Target, ChaB from Cyanobacteriota: MAYENIEQLPEDVKSKLPRGAQQIFLAAFNSAASDGLSEGNASQLAWNYVKTQYKQGSEGHWETIPEGGAGRTTTGTMPAS

Starting antibody Fv, with each chain numbered sequentially: VH: EVQLVESGGGLIQPGGSLRLSCAASGLLGDDEWESWVRQAPGKGLEWVSVIYSNGLTLYADSVKGRFTISRDNSKNTLYLQMNSLRAEDTAVYYCARFERRGSSWGQGTLVTVSS VL: DIQMTQSPSSLSASVGDRVTITCQASQDSIRFFNWYQQKPGKAPKLLIYDIDKLQTGVPSRFSGSGSGTDFTFTISSLQPEDIATYYCQQLGPTRLTFGQGTRLEIK

Structure prediction before any mutation:
Amino acid sequence: MAYENIEQLPEDVKSKLPRGAQQIFLAAFNSAASDGLSEGNASQLAWNYVKTQYKQGSEGHWETIPEGGAGRTTTGTMPAS
Amino acid sequence: EVQLVESGGGLIQPGGSLRLSCAASGLLGDDEWESWVRQAPGKGLEWVSVIYSNGLTLYADSVKGRFTISRDNSKNTLYLQMNSLRAEDTAVYYCARFERRGSSWGQGTLVTVSS
Amino acid sequence: DIQMTQSPSSLSASVGDRVTITCQASQDSIRFFNWYQQKPGKAPKLLIYDIDKLQTGVPSRFSGSGSGTDFTFTISSLQPEDIATYYCQQLGPTRLTFGQGTRLEIK
């Protein structure tokens, strides 16, 4: 099942993610569902895509990953506070 | 930067099986994923399969049901189990690691499927 | 279900020429878009990531641009070492899709 817009996303997604991350989640979820993935796998993939651009900060809210740093890293490191 | 080294290619007859390995020099991060990409002689790049750090796997339609991607995190090694091989599977197989800002590639291993 | 149409399939140009290669995606859902260079017998090398960002160590004569479904790769002044095949790639949520490639030759 696909979502038409970010307002239709699950409440735990909407409450945790800023709008930019909700758009990423929406696009990834719908792409996975279109390819026949189950809702659970589509959600898992959507969260994987959110993590490429956002990290979980203090108190559980998600924020963008800074653009700086090396062009490649072996660890996929989150910025230190 | 991550070093990737493929091995396990060779000559095999149609219907046969082969397992490719890709040894990586660094651990797979939560925001990274690994893929197999192949290139038939004289042809372009074709994505084959991907595995994410959480274990989710996806396959191109041309290999679904015949190929299995897996990873042994303790050995930092990616695998591709190829079953029911066909002539059209003949290619150089690359392993690649992707992340937001870049990608790392091995030098490839040749698989030839021929009678 | 995203397809990448890359143009031209082959191109012959002189040293110093400006070279342009295009890719068109079938849908506007691409999250990451990259350009690769591949020389004979070698693995692909990433030149441009995320549409227009130059990879570390890549000469500034290489650039990328685009939005929506239309993407462009440019070499501002062709050099002899730029003989290669060039590929566009989209990294979507469920598929990694490559263009068919552009073989670049020097006259």
């Amino acid at each position: 099942m696909a979502y038409e817009n970010i307002e239709q996303l699950p409440e735990d997604v909407k409450s945790k993610l800023p709008r930019g991350a909700q758009q990423i989640f929406l696009a990834a979820f719908n792409s996975a569902a279109s390819d026949g993935l189950s809702e659970g796998n589509a959600s898992q993939l959507a969260w994987n895509y959110v993590k490429t651009q956002y990290k979980q900060g203090s108190e559980g809210h998600w924020e963008t990953i800074p653009e700086g740093g090396a062009g490649r890293t072996t660890t996929g490191t989150m910025p230190a506070s | 930067e991550v070093q990737l080294v493929e091995s396990g290619g060779g000559l095999i007859q149609p219907g046969g099986s082969l397992r490719l390995s890709c040894a990586a020099s660094g651990l797979l991060g939560d925001d990274e994923w690994e893929s197999w990409v192949r290139q038939a002689p004289g042809k372009g790049l074709e994505w084959v399969s991907v595995i994410y750090s959480n274990g989710l796997t996806l396959y191109a339609d041309s290999v679904k049901g015949r190929f299995t991607i897996s990873r042994d995190n303790s050995k930092n090694t990616l695998y591709l189990q190829m079953n029911s091989l066909r002539a059209e599977d003949t290619a150089v197989y690359y392993c690649a690691r992707f992340e937001r800002r870049g990608s790392s590639w091995g030098q490839g291993t040749l698989v030839t499927v021929s009678s | 279900d995203i397809q990448m149409t890359q143009s031209p399939s082959s191109l012959s140009a002189s040293v110093g020429d400006r070279v342009t290669i295009t890719c068109q995606a079938s849908q506007d859902s691409i999250r990451f878009f990259n350009w690769y260079q591949q020389k004979p017998g070698k693995a692909p090398k990433l030149l441009i990531y995320d549409i227009d960002k130059l990879q570390t160590g890549v000469p500034s004569r290489f650039s990328g641009s685009g939005s929506g479904t239309d993407f462009t790769f440019t070499i501002s002044s062709l050099q002899p070492e730029d003989i290669a095949t060039y590929y566009c790639q989209q990294l979507g949520p469920t598929r990694l899709t490559f263009g068919q490639g552009t073989r670049l030759e020097i006259k």

All structures and binding changes described here are computed predictions, not experimental observations.

Does binding survive heavy-chain D31N + heavy-chain N54D + light-chain T94I intact?

Prediction: Yes, and it improves greatly. Heavy-chain D54 keeps the hydrogen bond to target N48 and adds one to Q44. Light-chain I94 gives up a hydrogen bond to target D35 but still rests against A32 and D35. The binder shifts, and heavy-chain R100 loses its salt bridge to target E67. The new hold on Q44 may contribute, though no substitution is tested alone. This mutant becomes the template, the best design so far and the basis for further substitutions.

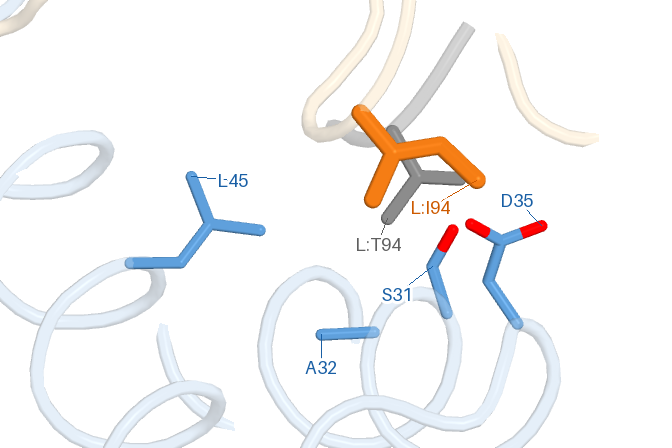
Light-chain T94I beside target S31, A32, D35 and L45, with the old side chain gray, the new one orange and target residues blue. Each close-up shows one of several predicted models, with close polar atoms joined by dashes; the text goes by what most predictions agree on, which may be fewer bonds.

Does heavy-chain R101Y + light-chain F32P damage binding to ChaB?

Prediction: It doesn't; binding improves. Heavy-chain R101 only grazes the target's P66–G69 loop, whereas tyrosine lies against I65, P66 and E67 and hydrogen-bonds to the I65 backbone. A flat ring seems to suit this surface. Light-chain P32 keeps contact with target Q53 but leaves Y49 and T52. In the adjusted pose, heavy-chain N31 bonds to the target backbone at K51 and Y54, and light-chain Y49 bonds to target E67. Both substitutions enter the template.

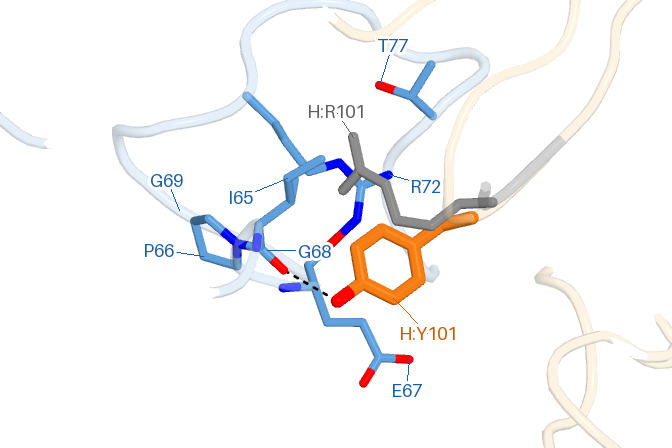
Heavy-chain R101Y beside target I65 through G69.

Gain, loss or no change from heavy-chain Y52W + heavy-chain Y101F + light-chain R31T?

Prediction: Essentially no change. The larger heavy-chain W52 adds target Y49 and T52 to its contacts. Heavy-chain F101 preserves the ring's packing but not the hydrogen bond, and heavy-chain N31 also loses its bonds to the target backbone. Light-chain T31 touches target Y49, as arginine does. Gains and losses may cancel, and the template stays.

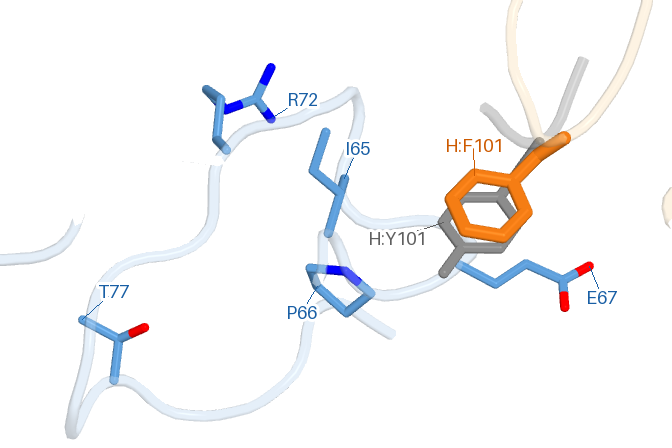
Heavy-chain Y101F near target I65, P66 and E67.

True or false: heavy-chain R100L + heavy-chain G102A + light-chain G92D makes the antibody a weaker binder?

Prediction: True, it becomes much weaker. Heavy-chain L100 still meets target Q53, heavy-chain A102 makes no lasting contact, and light-chain D92 only brushes target S31 and Y49. Heavy-chain N31 loses its hydrogen bonds, but so does the previous mutant, so contacts explain little. The glycines may permit loop shapes that larger residues resist. The template is kept.

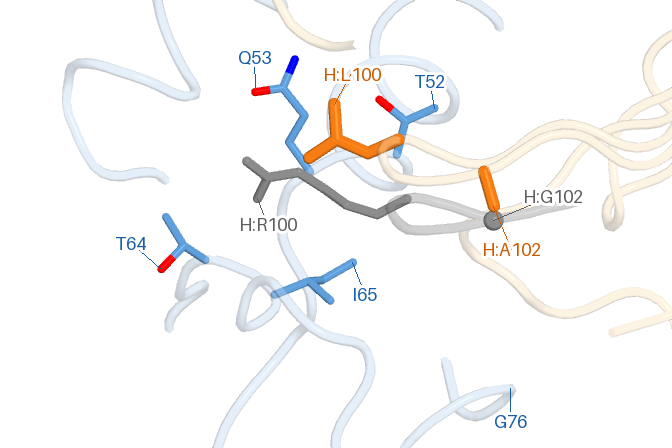
Heavy-chain R100L + G102A near target T52, Q53 and I65.

Would heavy-chain S53W + light-chain S29F be preferred over the template for engaging ChaB?

Prediction: No, the template binds better. Neither serine has a steady contact. Heavy-chain W53 skims target M78, and light-chain F29 settles against target A27, S31 and Y49, while heavy-chain N31 loses its hydrogen bonds. Added aromatic surface apparently does not guarantee a better fit.

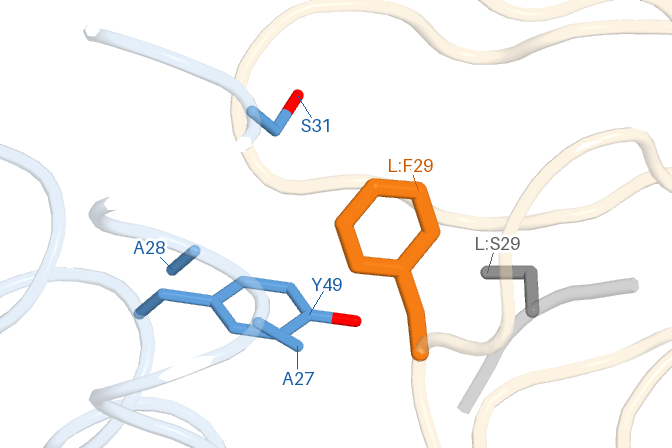
Light-chain S29F beside target A27, A28, S31 and Y49.

Would heavy-chain Y52W + heavy-chain D54T make a stronger or a weaker candidate?

Prediction: Much weaker, it seems. Heavy-chain W52 again reaches target Y49 and T52. Heavy-chain T54 keeps the bond to target N48 but lets go of Q44, as does heavy-chain L56 when the pose moves. Since Y52W is tolerated in an earlier combination, D54T is the likelier cause. Neither is kept.

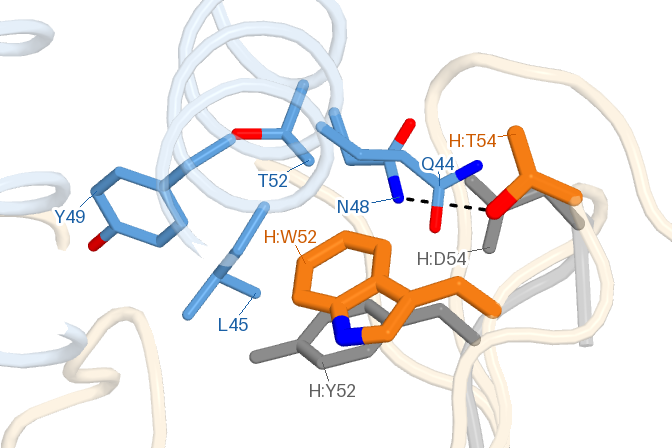
Heavy-chain Y52W + D54T with target Q44, L45, N48, Y49 and T52.

Does binding come through heavy-chain Y101L + light-chain I30Y intact?

Prediction: No, it weakens. Heavy-chain L101 touches only target E67, giving up I65 and P66. Light-chain Y30 adds target A27 to its contact with I24, and E67 trades a hydrogen bond from light-chain Y49 for a salt bridge from light-chain K53. These gains may not make up for the missing ring. The template stands.

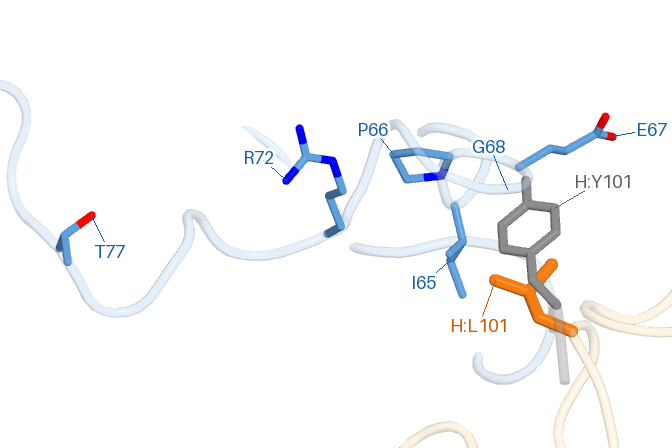
Heavy-chain Y101L beside target I65 through G68.

Is binding damaged by heavy-chain E99D + light-chain S29F + light-chain I94T?

Prediction: It is; binding suffers badly. Light-chain T94 regains its hydrogen bond to target D35, and the light-chain F29 backbone bonds to target Y49. Heavy-chain position 99 has no steady contact either way. However, the antibody shifts, losing hydrogen bonds to target I65 and E67, which may outweigh the new ones. The mutant is dropped.

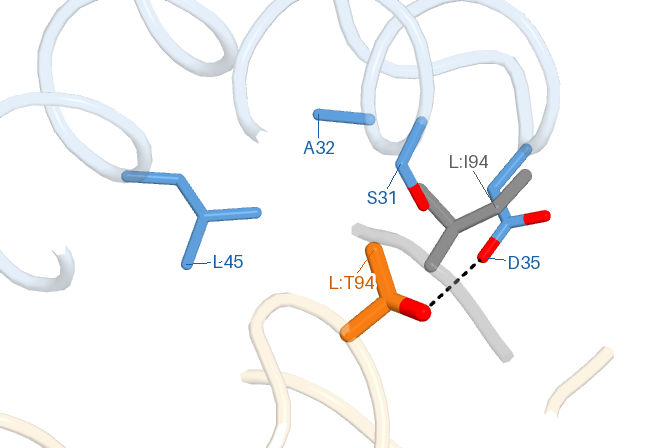
Light-chain I94T near target S31, A32, D35 and L45.

Gain, loss or no change from heavy-chain W33R + light-chain K53R?

Prediction: Gain. Light-chain K53 hardly reaches target E67, whereas arginine lies against it and forms a salt bridge, plausibly helped by its longer reach and broad charged tip. At heavy-chain position 33, tryptophan's contact with target T52 gives way to arginine's with target Y49. The credit cannot be divided, and both substitutions join the template.

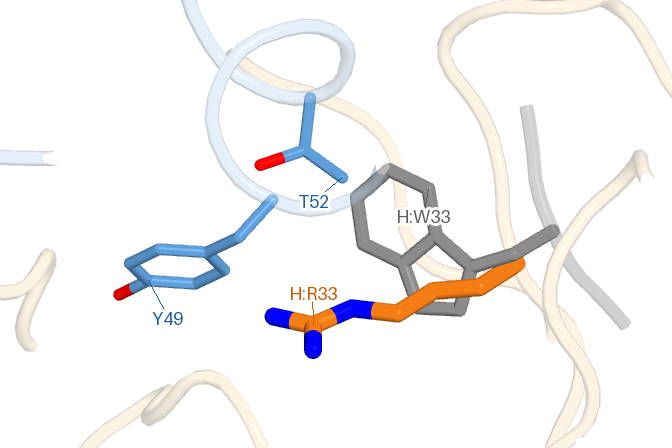
Heavy-chain W33R beside target Y49 and T52.

True or false: heavy-chain Y101R + light-chain P93D weakens binding to ChaB?

Prediction: True, and by a wide margin. The mutant cannot be placed reliably, so its contacts are unknown. It removes the ring beside target I65–E67 and puts a charge where light-chain P93 nestles against target A28, L45 and Y49. That largely nonpolar patch probably suits aspartate poorly. The template is unchanged.

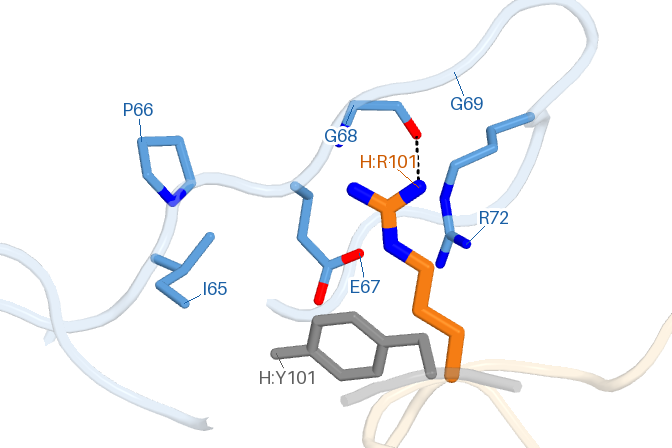
Heavy-chain Y101R with target I65 through G69 and R72.

Would heavy-chain R100W + light-chain L91Y + light-chain I94L be preferred over the template?

Prediction: No, the template binds far better. Heavy-chain W100 holds target Q53 but loses I65. Light-chain Y91 adds target T52, and light-chain L94 adds target A32. The pose changes, however, undoing the heavy-chain N31 hydrogen bonds and parting heavy-chain R33 from target Y49. The bulky rings may push the binder out of position.

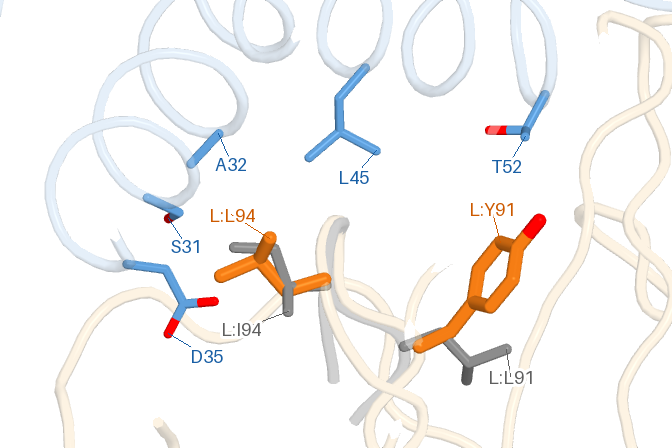
Light-chain I94L + L91Y with target S31, A32, D35, L45 and T52.

Is heavy-chain R100D + heavy-chain Y101V + light-chain I94R a stronger or a weaker candidate?

Prediction: Far weaker, it seems. Light-chain R94 gains a salt bridge to target D35 and hydrogen bonds to S31, and heavy-chain D100 still meets target Q53 and I65. But heavy-chain V101 abandons target I65–E67 for G68, and the binder shifts. Losing the ring and reversing a charge near a loop that carries E67 are plausible costs. None is carried forward.

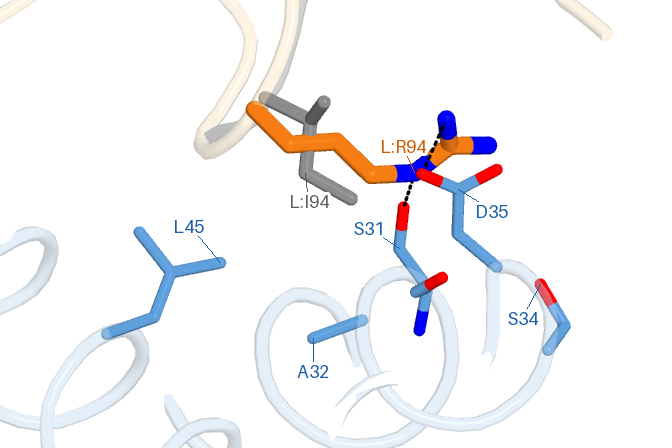
Light-chain I94R near target S31, A32, S34, D35 and L45.

Does binding survive light-chain P32Y + light-chain R53N + light-chain R95H intact?

Prediction: No, it weakens. Light-chain Y32 keeps the contact with target Q53, but light-chain N53 and H95 fall out of steady contact, ending the salt bridges to target E67 and D35, respectively. Shorter, mostly neutral side chains seem to be poor partners for these acids. The template remains.

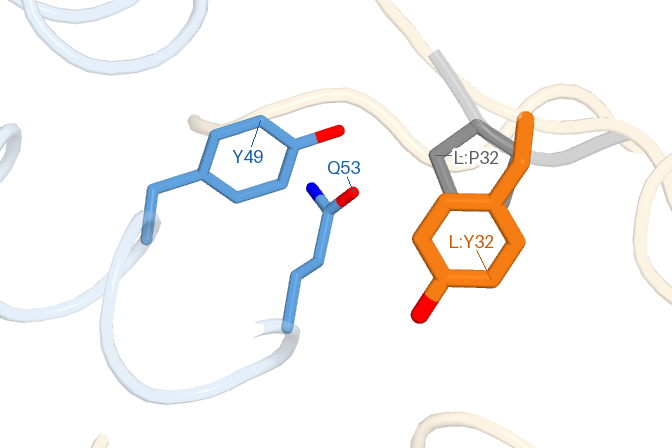
Light-chain P32Y beside target Y49 and Q53.

Does heavy-chain R100N + light-chain L91Y harm binding?

Prediction: It does; binding suffers greatly. Heavy-chain N100 trades target Q53 for T52, while light-chain Y91 keeps its backbone bond to target Y49 and adds nothing. As in the other L91Y mutant, the pose moves and heavy-chain R33 leaves target Y49. Both mutants also replace heavy-chain R100, so the cause is unresolved. This one is also set aside.

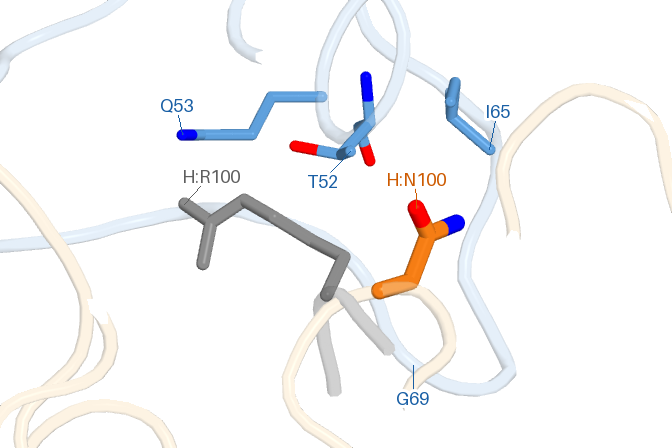
Heavy-chain R100N near target T52, Q53, I65 and G69.

Gain, loss or no change from heavy-chain L56K + light-chain P32V?

Prediction: A large loss. No trustworthy pose emerges, so only the old contacts offer clues. Heavy-chain L56 leans on target Q44 and L45, where a charged lysine may fit badly. Light-chain P32 meets target Q53 and may stiffen its own loop in a way valine cannot. The template keeps both residues.

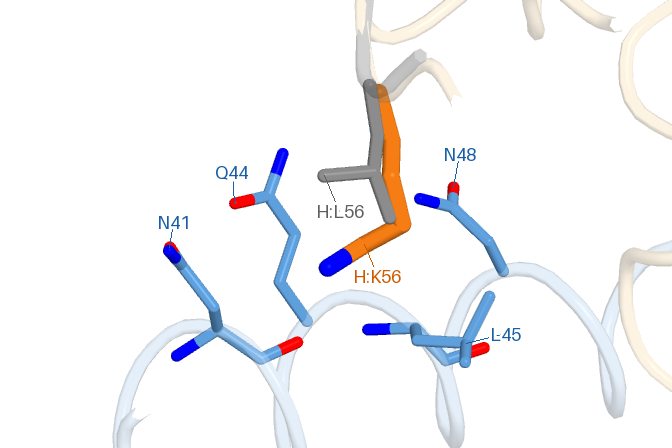
Heavy-chain L56K, laid onto the template's pose, with target N41, Q44, L45 and N48.

True or false: heavy-chain D30Y + heavy-chain R100T + light-chain G92V makes a weaker binder?

Prediction: True, it becomes far weaker. Heavy-chain T100 exchanges packing against target Q53 and I65 for a bond to the T52 backbone. Heavy-chain Y30 and light-chain V92 find no steady partner, and the shifted pose strips contacts from heavy-chain N31 and R33. Arginine's reach or glycine's flexibility may be missed. The template holds.

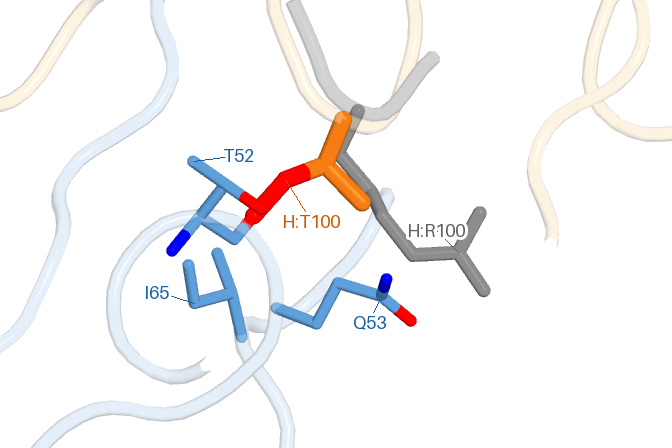
Heavy-chain R100T beside target T52, Q53 and I65.

Would heavy-chain R33D + heavy-chain L58F be chosen over the template for engaging ChaB?

Prediction: No, the template binds much better. The mutant's placement is too uncertain to read contacts from. A short, negative aspartate probably cannot lie against target Y49 as heavy-chain R33 does. Heavy-chain L58 only skims target L37 and L45, though a bulkier ring there could also interfere.

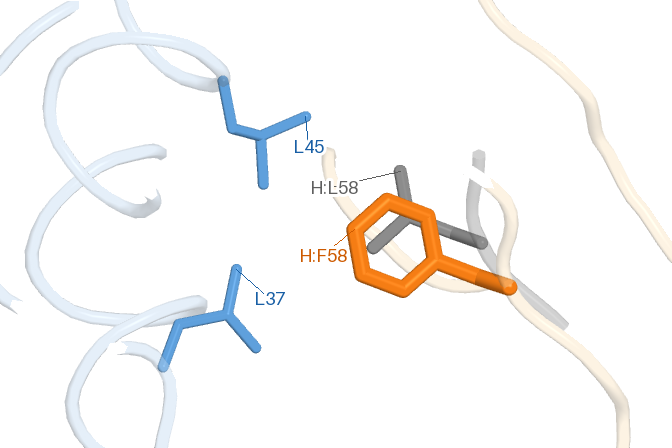
Heavy-chain L58F with target L37 and L45.

Would heavy-chain Y52L + heavy-chain D54S + light-chain P93G be a stronger or a weaker candidate?

Prediction: Much weaker, it seems. All three residues shrink, and the binder shifts. Heavy-chain L52 loses target L45, heavy-chain S54 loses the hydrogen bonds to target Q44 and N48, and light-chain G93 retains none of proline's packing. The hold on this helical surface appears to loosen, and the mutant is not kept.

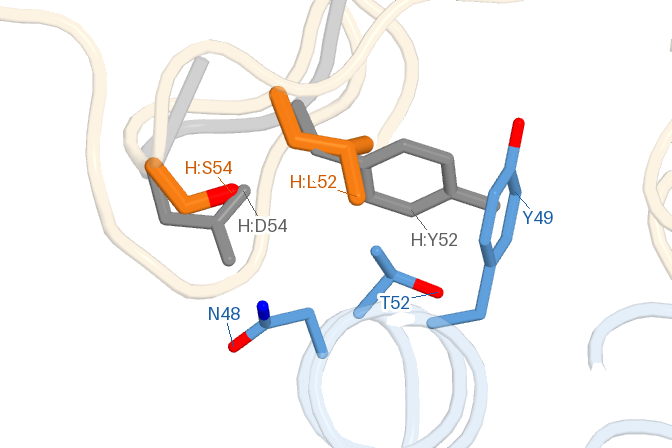
Heavy-chain Y52L + D54S, with the template laid onto the new pose, near target N48, Y49 and T52.

Which design comes out best overall?

It carries heavy-chain D31N + W33R + N54D + R101Y and light-chain F32P + K53R + T94I. Its interface is modelled with confidence, and it is predicted to bind far better than the starting antibody.

Its sequence: VH: EVQLVESGGGLIQPGGSLRLSCAASGLLGDNERESWVRQAPGKGLEWVSVIYSDGLTLYADSVKGRFTISRDNSKNTLYLQMNSLRAEDTAVYYCARFERYGSSWGQGTLVTVSS VL: DIQMTQSPSSLSASVGDRVTITCQASQDSIRPFNWYQQKPGKAPKLLIYDIDRLQTGVPSRFSGSGSGTDFTFTISSLQPEDIATYYCQQLGPIRLTFGQGTRLEIK

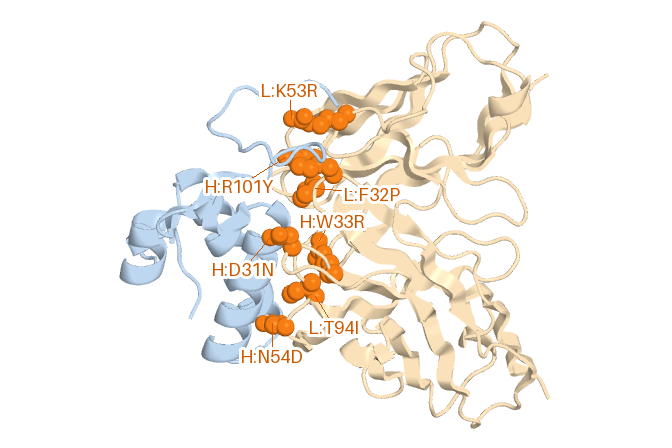
The final complex, with ChaB pale blue, the binder pale orange and side chains that differ from the start as orange spheres.

What does ChaB want from a binder?

Along the target's Q44–Y54 stretch, the predictions favor an aromatic ring at heavy-chain 52, hydrogen bonding from heavy-chain D54 and N31, and packing from heavy-chain R33, L56 and R100 and light-chain P32. Nonpolar light-chain P93 and I94 cover the neighboring surface around target A28, S31 and L45. The target's I65–E67 loop favors an aromatic residue at heavy-chain 101, while target E67 and D35 pair with arginines at light-chain 53 and 95.

The predictions disfavor replacing heavy-chain R100 or light-chain G92, enlarging light-chain L91 or S29, putting charge at heavy-chain 56 or light-chain 93, and giving up the hydrogen bond to target Q44. Because substitutions always come in groups, these preferences are inferences. Across the mutants, a new contact often fails to improve predicted binding when established contacts elsewhere are lost.